The target is a type II toxin-antitoxin system PemK/MazF family toxin.

Target sequence: MPRANPGEVWIVDLGLAAKVRPCLILGDYPKDDELALVIIVPHTTAVRNNRWEVSIPKTFLKTGVFHLQQLQAVPVVRLQRRIGELTEEELRLVRSKLSELLHLAPPAT

Starting antibody Fv, numbered sequentially along each chain: VH: EVQLVESGGGLVKPGGSLKLSCAASGFTFSNYNMSWVRQTPEKRLEWVAMIAAIRGSTYYPDSVKGRFTISRDNAKNTLYLQMSSLRSEDTAMYYCAREYDYGHLDYWGQGTLVTVSA VL: DIQMTQSPASQSASLGESVTITCLASQTIDYEIAWYQQKPGKSPQLLIYAVNRLADGVPSRFSGSGSGTKFSFKISSLQAEDFVSYYCQQSQPDSNTFGGGTKLEIK

Here is the predicted structure of the unmutated complex.
Amino acid sequence: MPRANPGEVWIVDLGLAAKVRPCLILGDYPKDDELALVIIVPHTTAVRNNRWEVSIPKTFLKTGVFHLQQLQAVPVVRLQRRIGELTEEELRLVRSKLSELLHLAPPAT
Amino acid sequence: EVQLVESGGGLVKPGGSLKLSCAASGFTFSNYNMSWVRQTPEKRLEWVAMIAAIRGSTYYPDSVKGRFTISRDNAKNTLYLQMSSLRSEDTAMYYCAREYDYGHLDYWGQGTLVTVSA
Amino acid sequence: DIQMTQSPASQSASLGESVTITCLASQTIDYEIAWYQQKPGKSPQLLIYAVNRLADGVPSRFSGSGSGTKFSFKISSLQAEDFVSYYCQQSQPDSNTFGGGTKLEIK
Repeated sequence: MPRANPGEVWIVDLGLAAKVRPCLILGDYPKDDELALVIIVPHTTAVRNNRWEVSIPKTFLKTGVFHLQQLQAVPVVRLQRRIGELTEEELRLVRSKLSELLHLAPPAT
Repeated sequence: EVQLVESGGGLVKPGGSLKLSCAASGFTFSNYNMSWVRQTPEKRLEWVAMIAAIRGSTYYPDSVKGRFTISRDNAKNTLYLQMSSLRSEDTAMYYCAREYDYGHLDYWGQGTLVTVSA
Repeated sequence: DIQMTQSPASQSASLGESVTITCLASQTIDYEIAWYQQKPGKSPQLLIYAVNRLADGVPSRFSGSGSGTKFSFKISSLQAEDFVSYYCQQSQPDSNTFGGGTKLEIK
């Protein structure tokens, strides 16, 4: 089974009310001595037009946004299938907005 | 309460044009993708247009592409379908529908009937 | 475009029985399978989304299942109000496709 890598977009089962949906993989795939969790941001078509919604058009995504406030860890068993990936530039945009959301130091230092 | 109310249907001759409207209330209209779905006399459901909440991107099946134009006016909470070059097979009940997250249509209007005949 | 083949086109059944309706997709469905009920003279109403999740207020006698290209919708313990029409729907990034419908008739 291929392991998910940061920058890839996977179909993920997010549980009861959150549906199966595309999610951007942000963290490393866990090692055997780590919790079996991966860090993701889901994609949504239910937009709210706020600053934490990042639109990245892709042919494999419905028109919508990555909703950064829904950053979460999911069990790796919830990952179903890889459907594509972001470019380096697109991933940098997402990471820059996440650094702002989380009050982290700027990534270019 | 979510409400969608279609209007603008009627009888039109082949080759004619018609513009449908859908008045939305009870939700923040600008946040949702919106669709038009038609039901033929044979009771088949056909999706005919979708407009995204973001950037207003539009999508059509091949059967209507180039003849139908979906649009929205977020200030008036109104969805539109401009139909042109109408054919007899376009005869149907036309529904306005709201897309909830990732593809299902959680609220539908009552429909407006379009009849295309000589 | 993805074709959805819904079967049967019609089905007769008695009160208290169970029925199963099937949709076959021409390609693997990754995003959304939904099921709708349509009463005569009314617009469709959502019953099931995300393959197997009940919409708010939908009785538990309705259920959905499936994966890949084959999806099923089941009504257990049929009641009089259930003898109406049902449609499946798939979603894609730039399209939606409905099954041909199933009319359920009381025997």

All structures and binding effects described here are computed predictions; none has been measured.

## Variant 1

The first variant is heavy-chain Tyr100→Phe + light-chain Ser91→Asn. In the starting design, Tyr100 in CDR-H3 grazes target Lys19 and Thr45, while Ser91 in CDR-L3 hydrogen-bonds to target Lys62.

The variant underperforms in silico, so the starting design remains the parent. It cannot be placed reliably on the target, leaving open whether the missing hydroxyl or the larger side chain beside Lys62 is responsible.

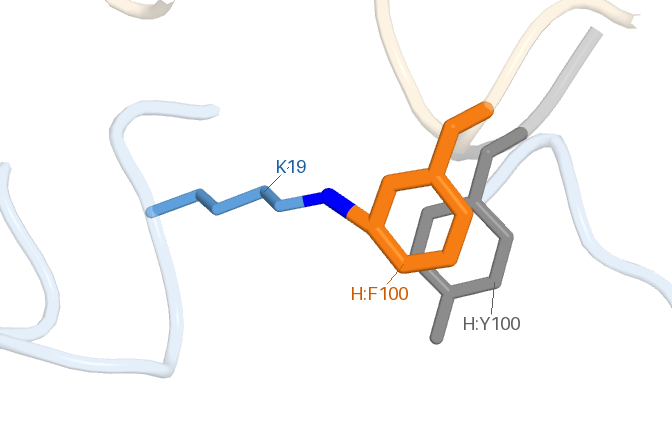
Heavy-chain Tyr100→Phe beside target Lys19, with the old side chain gray, the new one orange and the target blue. Each close-up shows one of several predicted models, with close polar atoms joined by dashes; the text goes by what most predictions agree on, which may be fewer bonds.

## Variant 2

Heavy-chain Ile54→Thr + light-chain Ser95→Trp alters a CDR-H2 residue lying against target Val47, Gly64 and Val65, and a CDR-L3 residue with no lasting contact.

Predicted affinity is essentially unchanged, and the parent is kept. Thr54 only brushes target Val47 and Asn49, and Trp95 finds no partner. New packing between heavy-chain His104 and target Lys19 may offset the lost hydrophobic contact.

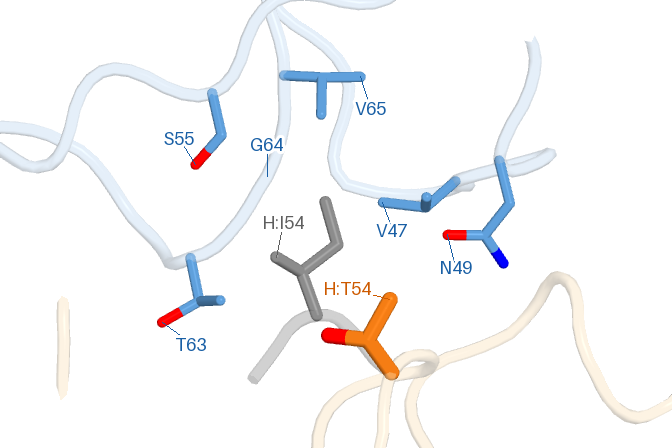
Heavy-chain Ile54→Thr near target Val47, Asn49, Gly64 and Val65.

## Variant 3

Next is heavy-chain Asp101→Phe + light-chain Pro93→Thr. Asp101 in CDR-H3 forms a salt bridge with target Arg21 and hydrogen bonds with Thr44 and Thr45. Pro93 in CDR-L3 rests on target Phe60 and Leu61.

The calculation strongly disfavors the pair, which is dropped. No dependable binding geometry emerges. A phenyl ring cannot replace the carboxylate's polar bonds, a plausible cause, although Thr93 may contribute.

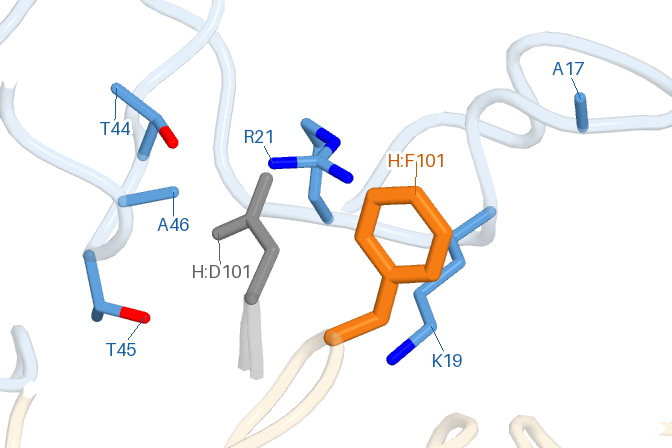
Heavy-chain Asp101→Phe, overlaid on the parent's pose, near target Arg21, Thr44, Thr45 and Ala46.

## Variant 4

In light-chain Tyr31→Phe + Pro93→Leu, the CDR-L1 tyrosine being replaced touches target Ile11, Pro22 and Ile83 and hydrogen-bonds to the Phe60 backbone. The proline meets target Phe60 and Leu61.

Predicted affinity increases, and this variant becomes the parent. Phe31 lies against target Ile11, Val20, Arg21 and Pro22, while Leu93 keeps the proline's partners. Both patches are largely nonpolar and probably suit the new side chains. Target Lys62 also gains a salt bridge with light-chain Glu32 and trades a backbone hydrogen bond with light-chain Gln92 for one with Ser91.

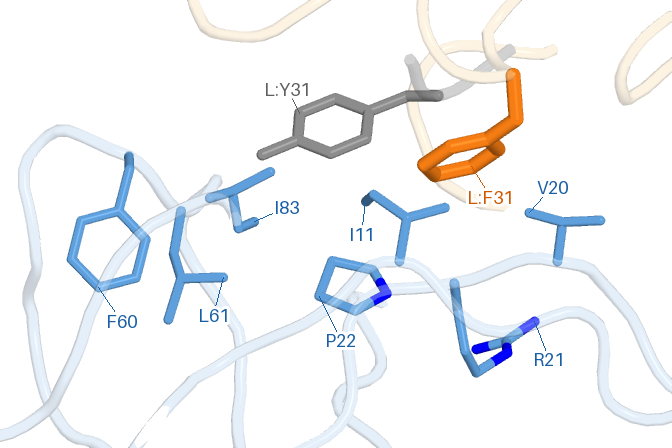
Light-chain Tyr31→Phe among target Ile11, Val20, Arg21, Pro22 and Phe60.

## Variant 5

This variant combines heavy-chain Leu105→Phe + light-chain Asp30→Tyr. Leu105 in CDR-H3 has no persistent contact, whereas Asp30 in CDR-L1 touches target Ile11 and forms a salt bridge with Arg81.

It outperforms the parent in silico, and both substitutions are carried forward. Tyr30 leans on target Arg81 and Ile83, suggesting that a ring's broad surface can substitute for an ion pair here. Phe105 stays clear of the target but could act indirectly.

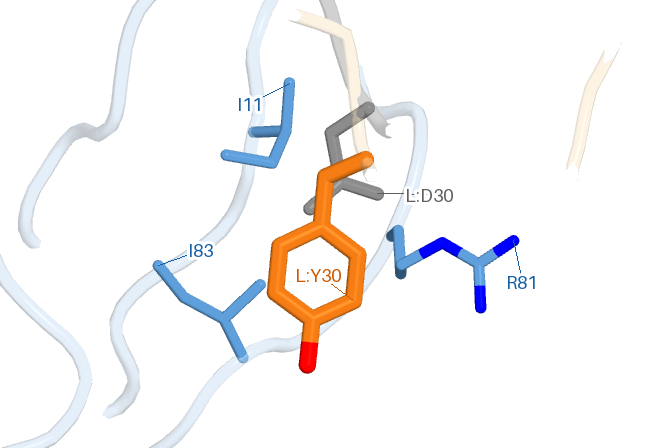
Light-chain Asp30→Tyr beside target Ile11, Arg81 and Ile83.

## Variant 6

Heavy-chain Asn31→Ser + light-chain Asp94→Tyr changes two polar residues. Asn31 in CDR-H1 touches target Val47, and their backbones share a hydrogen bond. Asp94 in CDR-L3 contacts target Lys62 and hydrogen-bonds to Thr63.

The predicted effect is negative, and the parent stands. Ser31 keeps the backbone bond but loses the packing, and light-chain Arg53 releases the backbone of target Ala18. Tyr94 reproduces the aspartate's contacts, though without a negative charge near Lys62. Any of these losses could matter.

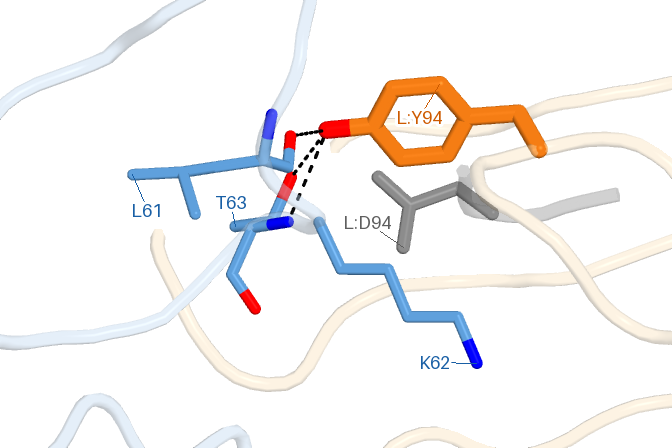
Light-chain Asp94→Tyr beside target Leu61, Lys62 and Thr63.

## Variant 7

The substitutions are heavy-chain Ile54→Leu + light-chain Ala50→Leu. In this parent Ile54 touches target Thr63 and Val65, and Ala50 in CDR-L2 has no stable partner.

The pair is predicted to be harmless but no better, and is not retained. Leu54 additionally reaches target Val47 and Gly64, and Leu50 meets target Lys19. The contacts do not explain why this extra packing brings no gain.

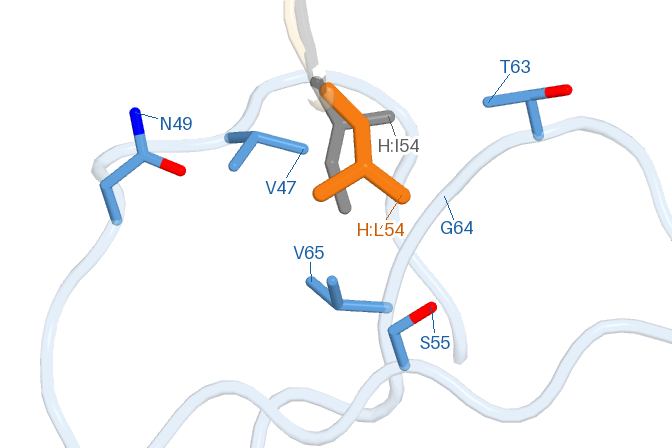
Heavy-chain Ile54→Leu near target Val47, Thr63, Gly64 and Val65.

## Variant 8

Heavy-chain Tyr100→Asn + light-chain Glu32→Asp shortens two side chains that face lysines. Tyr100 rests against target Lys19, and Glu32 in CDR-L1 forms a salt bridge with target Lys62.

Predicted affinity decreases sharply, and the variant is discarded. Its position on the target is too uncertain to assign contacts. Aspartate may fall short of Lys62 despite keeping the charge, and asparagine offers Lys19 no aromatic surface.

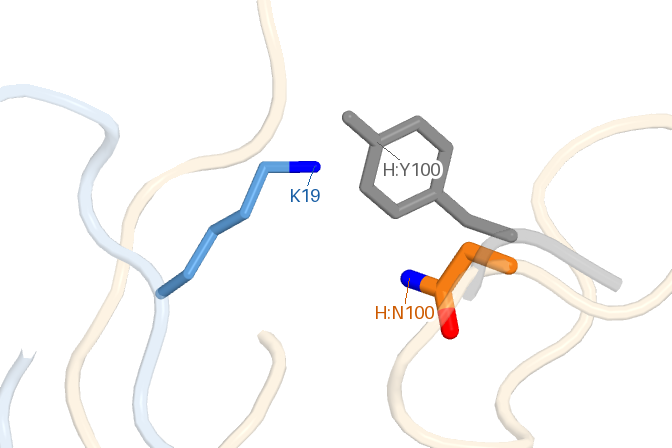
Heavy-chain Tyr100→Asn beside target Lys19.

## Variant 9

Heavy-chain Tyr100→Phe + Tyr102→Asn lies wholly within CDR-H3. Tyr100 contacts target Lys19. Tyr102 nestles among target Arg21, Pro22, Thr44, Thr45 and Lys62 and hydrogen-bonds to His43.

The combination is predicted to be very harmful, so the parent stays. With no trustworthy model of the complex, the cause is uncertain. Removing the well-surrounded ring at 102 is a likely contributor, but Phe100 also appears in the disfavored variant 1.

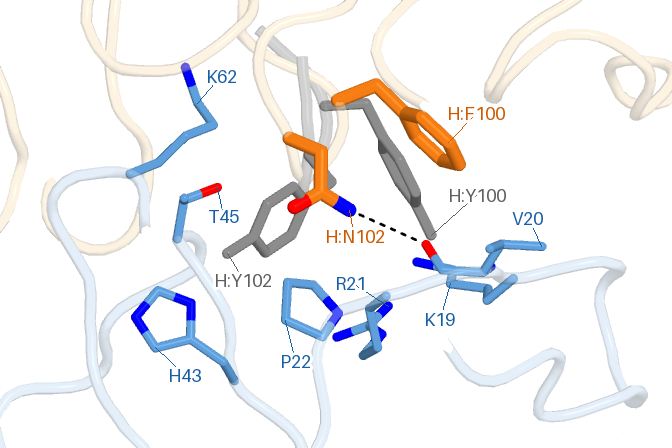
Heavy-chain Tyr100→Phe + Tyr102→Asn near target Lys19, Arg21, Pro22, His43 and Lys62.

## Variant 10

In heavy-chain His104→Pro + light-chain Arg53→Tyr, the CDR-H3 histidine has no regular contact in the parent. Arg53 in CDR-L2 forms a salt bridge with target Asp13 and a hydrogen bond with the Ala18 backbone.

The calculation favors this variant, making it the new parent. Tyr53 hydrogen-bonds to target Asp13 and covers Val20, apparently suiting a mixed polar and nonpolar patch. Pro104 does not engage the target but may stiffen its loop. Elsewhere, heavy-chain Tyr32 reaches target Ala46, and heavy-chain Asp101 loses its hydrogen bond to target Thr44.

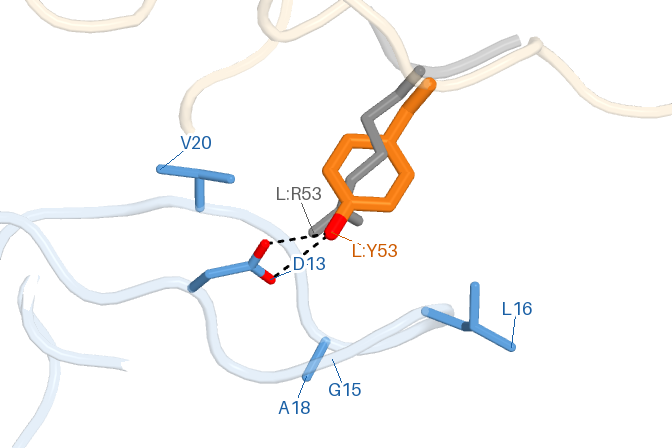
Light-chain Arg53→Tyr near target Asp13, Ala18 and Val20.

## Variant 11

Heavy-chain Asn31→Val + Ile54→Leu alters residues at neighboring patches. Asn31 contacts target Val47, including a backbone hydrogen bond, and Ile54 lies along target Thr63, Gly64 and Val65.

The predicted effect is positive, and both substitutions join the parent. Val31 preserves the backbone bond and packs against target Ala46 and Arg48, while Leu54 extends to target Val47. Fuller nonpolar coverage of this loop is the likely benefit. Leu54 also occurs in the neutral variant 7, which hints at a role for Val31 without isolating it.

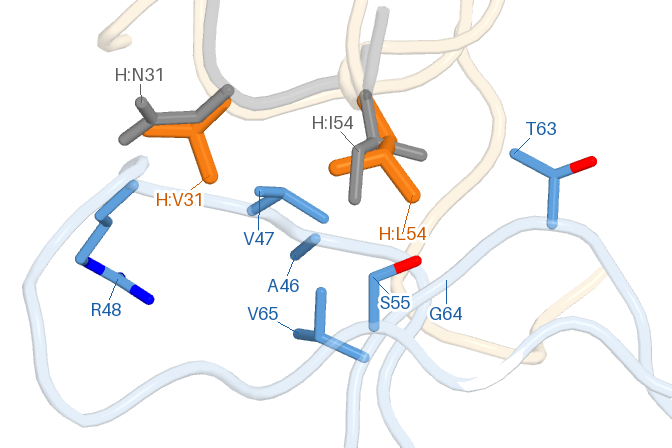
Heavy-chain Asn31→Val + Ile54→Leu around target Ala46, Val47, Arg48 and Val65.

## Variant 12

Heavy-chain Glu99→Trp + light-chain Phe31→Tyr replaces a CDR-H3 carboxylate paired with target Lys62 and restores a hydroxyl to the ring contacting target Ile11, Val20, Arg21 and Pro22.

The variant underperforms by a wide margin in silico and is set aside. The antibody shifts: Trp99 merely skims Lys62, Tyr31 keeps only Ile11 and Pro22, and heavy-chain Val31 loses its contacts. Because the starting design accommodates Tyr31, replacing a salt bridge with a bulky indole seems the likelier cause.

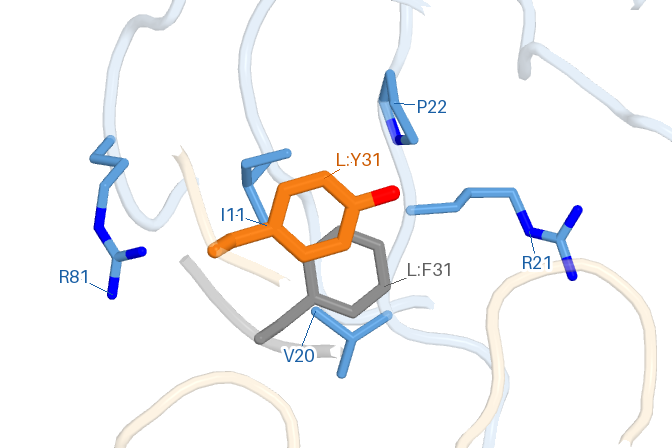
Light-chain Phe31→Tyr among target Ile11, Val20, Arg21 and Pro22.

## Variant 13

Here the pair is heavy-chain Arg55→His + Tyr102→Thr. Arg55 in CDR-H2 hydrogen-bonds to target Ser55, and Tyr102 contacts target Arg21, Pro22, His43, Thr44, Thr45 and Lys62.

Predicted affinity decreases, and neither substitution is kept. His55 loses hold of the target, and Thr102 engages only Arg21 and Thr45. Its hydrogen bonds to those residues probably cannot make up for the missing ring, though the loss at position 55 may also count.

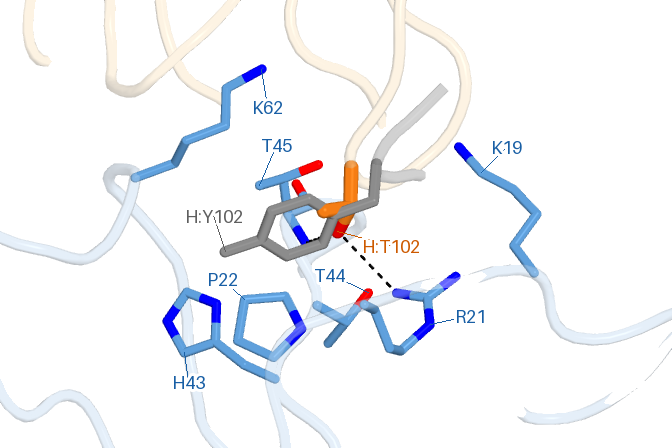
Heavy-chain Tyr102→Thr near target Arg21, Pro22, His43, Thr45 and Lys62.

## Variant 14

Heavy-chain Tyr59→Ile + Tyr102→His exchanges two tyrosines. Tyr59 in CDR-H2 both touches and hydrogen-bonds to target Thr63, while Tyr102 occupies the site bounded by target Pro22, His43 and Lys62.

This pair is disfavored by the calculation, leaving the parent in place. His102 retains the tyrosine's partners, but Ile59 has none, and heavy-chain Ala52 and Arg55 lose contacts too. That suggests a loosened CDR-H2, without excluding a cost from the smaller ring.

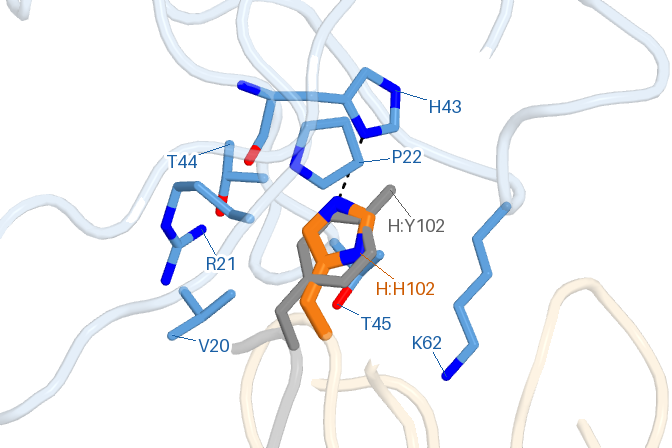
Heavy-chain Tyr102→His near target Arg21, Pro22, His43, Thr45 and Lys62.

## Variant 15

Heavy-chain Val31→Asn + light-chain Asp94→Tyr revisits two positions. Val31 touches target Ala46 and Arg48 and bonds to the Val47 backbone. Asp94 lies against target Lys62 and hydrogen-bonds to both the backbone and side chain of Thr63.

The change is predicted to be harmful and is not adopted. Asn31 keeps only the backbone bond, and Tyr94 loses the hydrogen bond to the Thr63 side chain. As in variant 6, reduced packing at 31 and the missing carboxylate at 94 are inseparable candidates.

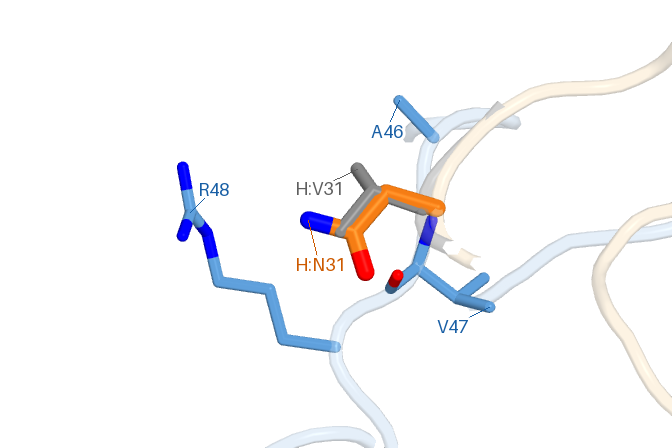
Heavy-chain Val31→Asn beside target Ala46, Val47 and Arg48.

## Variant 16

Heavy-chain Tyr100→Arg + light-chain Phe31→Trp replaces one ring resting on target Lys19 and another covering target Ile11, Val20, Arg21 and Pro22.

In silico, the variant underperforms the parent, which is retained. Arg100 makes only glancing contact with target Ala17, Ala18 and Thr45, and Trp31 no longer reaches Arg21. Light-chain Tyr49 also leaves target Lys19, so lost aromatic packing and charge repulsion at that lysine may both contribute.

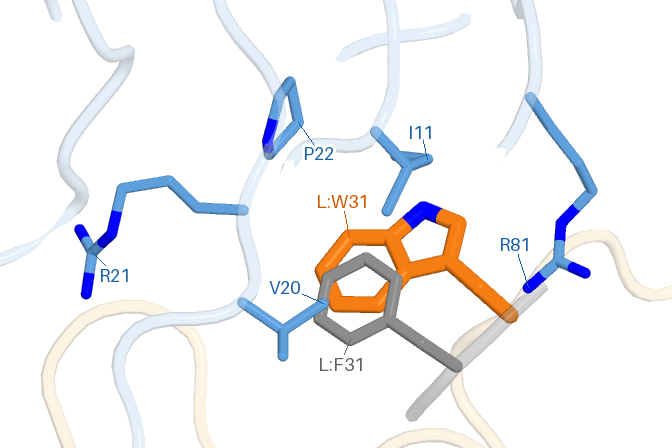
Light-chain Phe31→Trp among target Ile11, Val20, Arg21 and Pro22.

## The resulting design

Variant 11 is the best overall and far outperforms the starting design in silico. It carries heavy-chain Asn31→Val + Ile54→Leu + His104→Pro + Leu105→Phe and light-chain Asp30→Tyr + Tyr31→Phe + Arg53→Tyr + Pro93→Leu, and its interface is modelled with confidence.

Final sequence: VH: EVQLVESGGGLVKPGGSLKLSCAASGFTFSVYNMSWVRQTPEKRLEWVAMIAALRGSTYYPDSVKGRFTISRDNAKNTLYLQMSSLRSEDTAMYYCAREYDYGPFDYWGQGTLVTVSA VL: DIQMTQSPASQSASLGESVTITCLASQTIYFEIAWYQQKPGKSPQLLIYAVNYLADGVPSRFSGSGSGTKFSFKISSLQAEDFVSYYCQQSQLDSNTFGGGTKLEIK

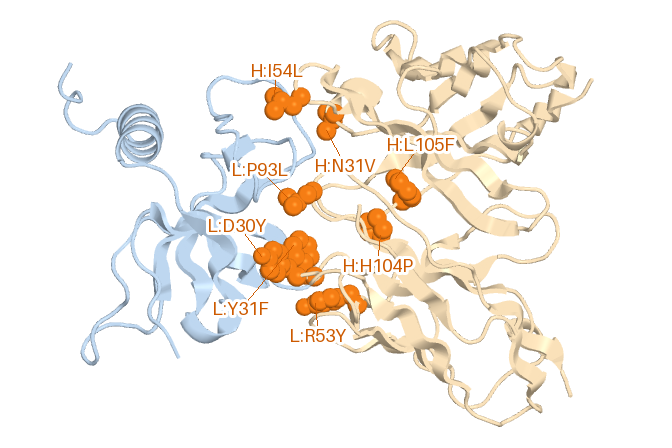
The final complex, with the target pale blue, the antibody pale orange and side chains that differ from the start as orange spheres.

## What the predictions favor

Because substitutions come in pairs, preferences at single positions are inferences. At the center, the predictions favor an intact heavy-chain CDR-H3 core: Tyr100 against target Lys19, the Asp101 carboxylate at target Arg21 and Thr45, and the Tyr102 ring among target Pro22, His43 and Lys62. That lysine appears to want long acidic partners, supplied by heavy-chain Glu99 and light-chain Glu32. Neighboring target Thr63 takes hydrogen bonds from heavy-chain Tyr59 and light-chain Asp94.

Around this core, the calculation favors nonpolar packing. Aliphatic heavy-chain Val31 and Leu54 cover target Ala46 to Arg48 and Thr63 to Val65, and light-chain Leu93 meets target Phe60 and Leu61. Aromatic rings suit light-chain positions 30, 31 and 53, which face target Arg81 and Ile83, Ile11 and Pro22, and Asp13, respectively.

The predictions argue against replacing the core carboxylates with bulky rings, shortening light-chain Glu32, or exchanging heavy-chain Tyr100 or Tyr102, even for another aromatic residue. Added contacts alone do not guarantee a predicted gain; the favored designs adjust the surrounding packing while keeping these central side chains.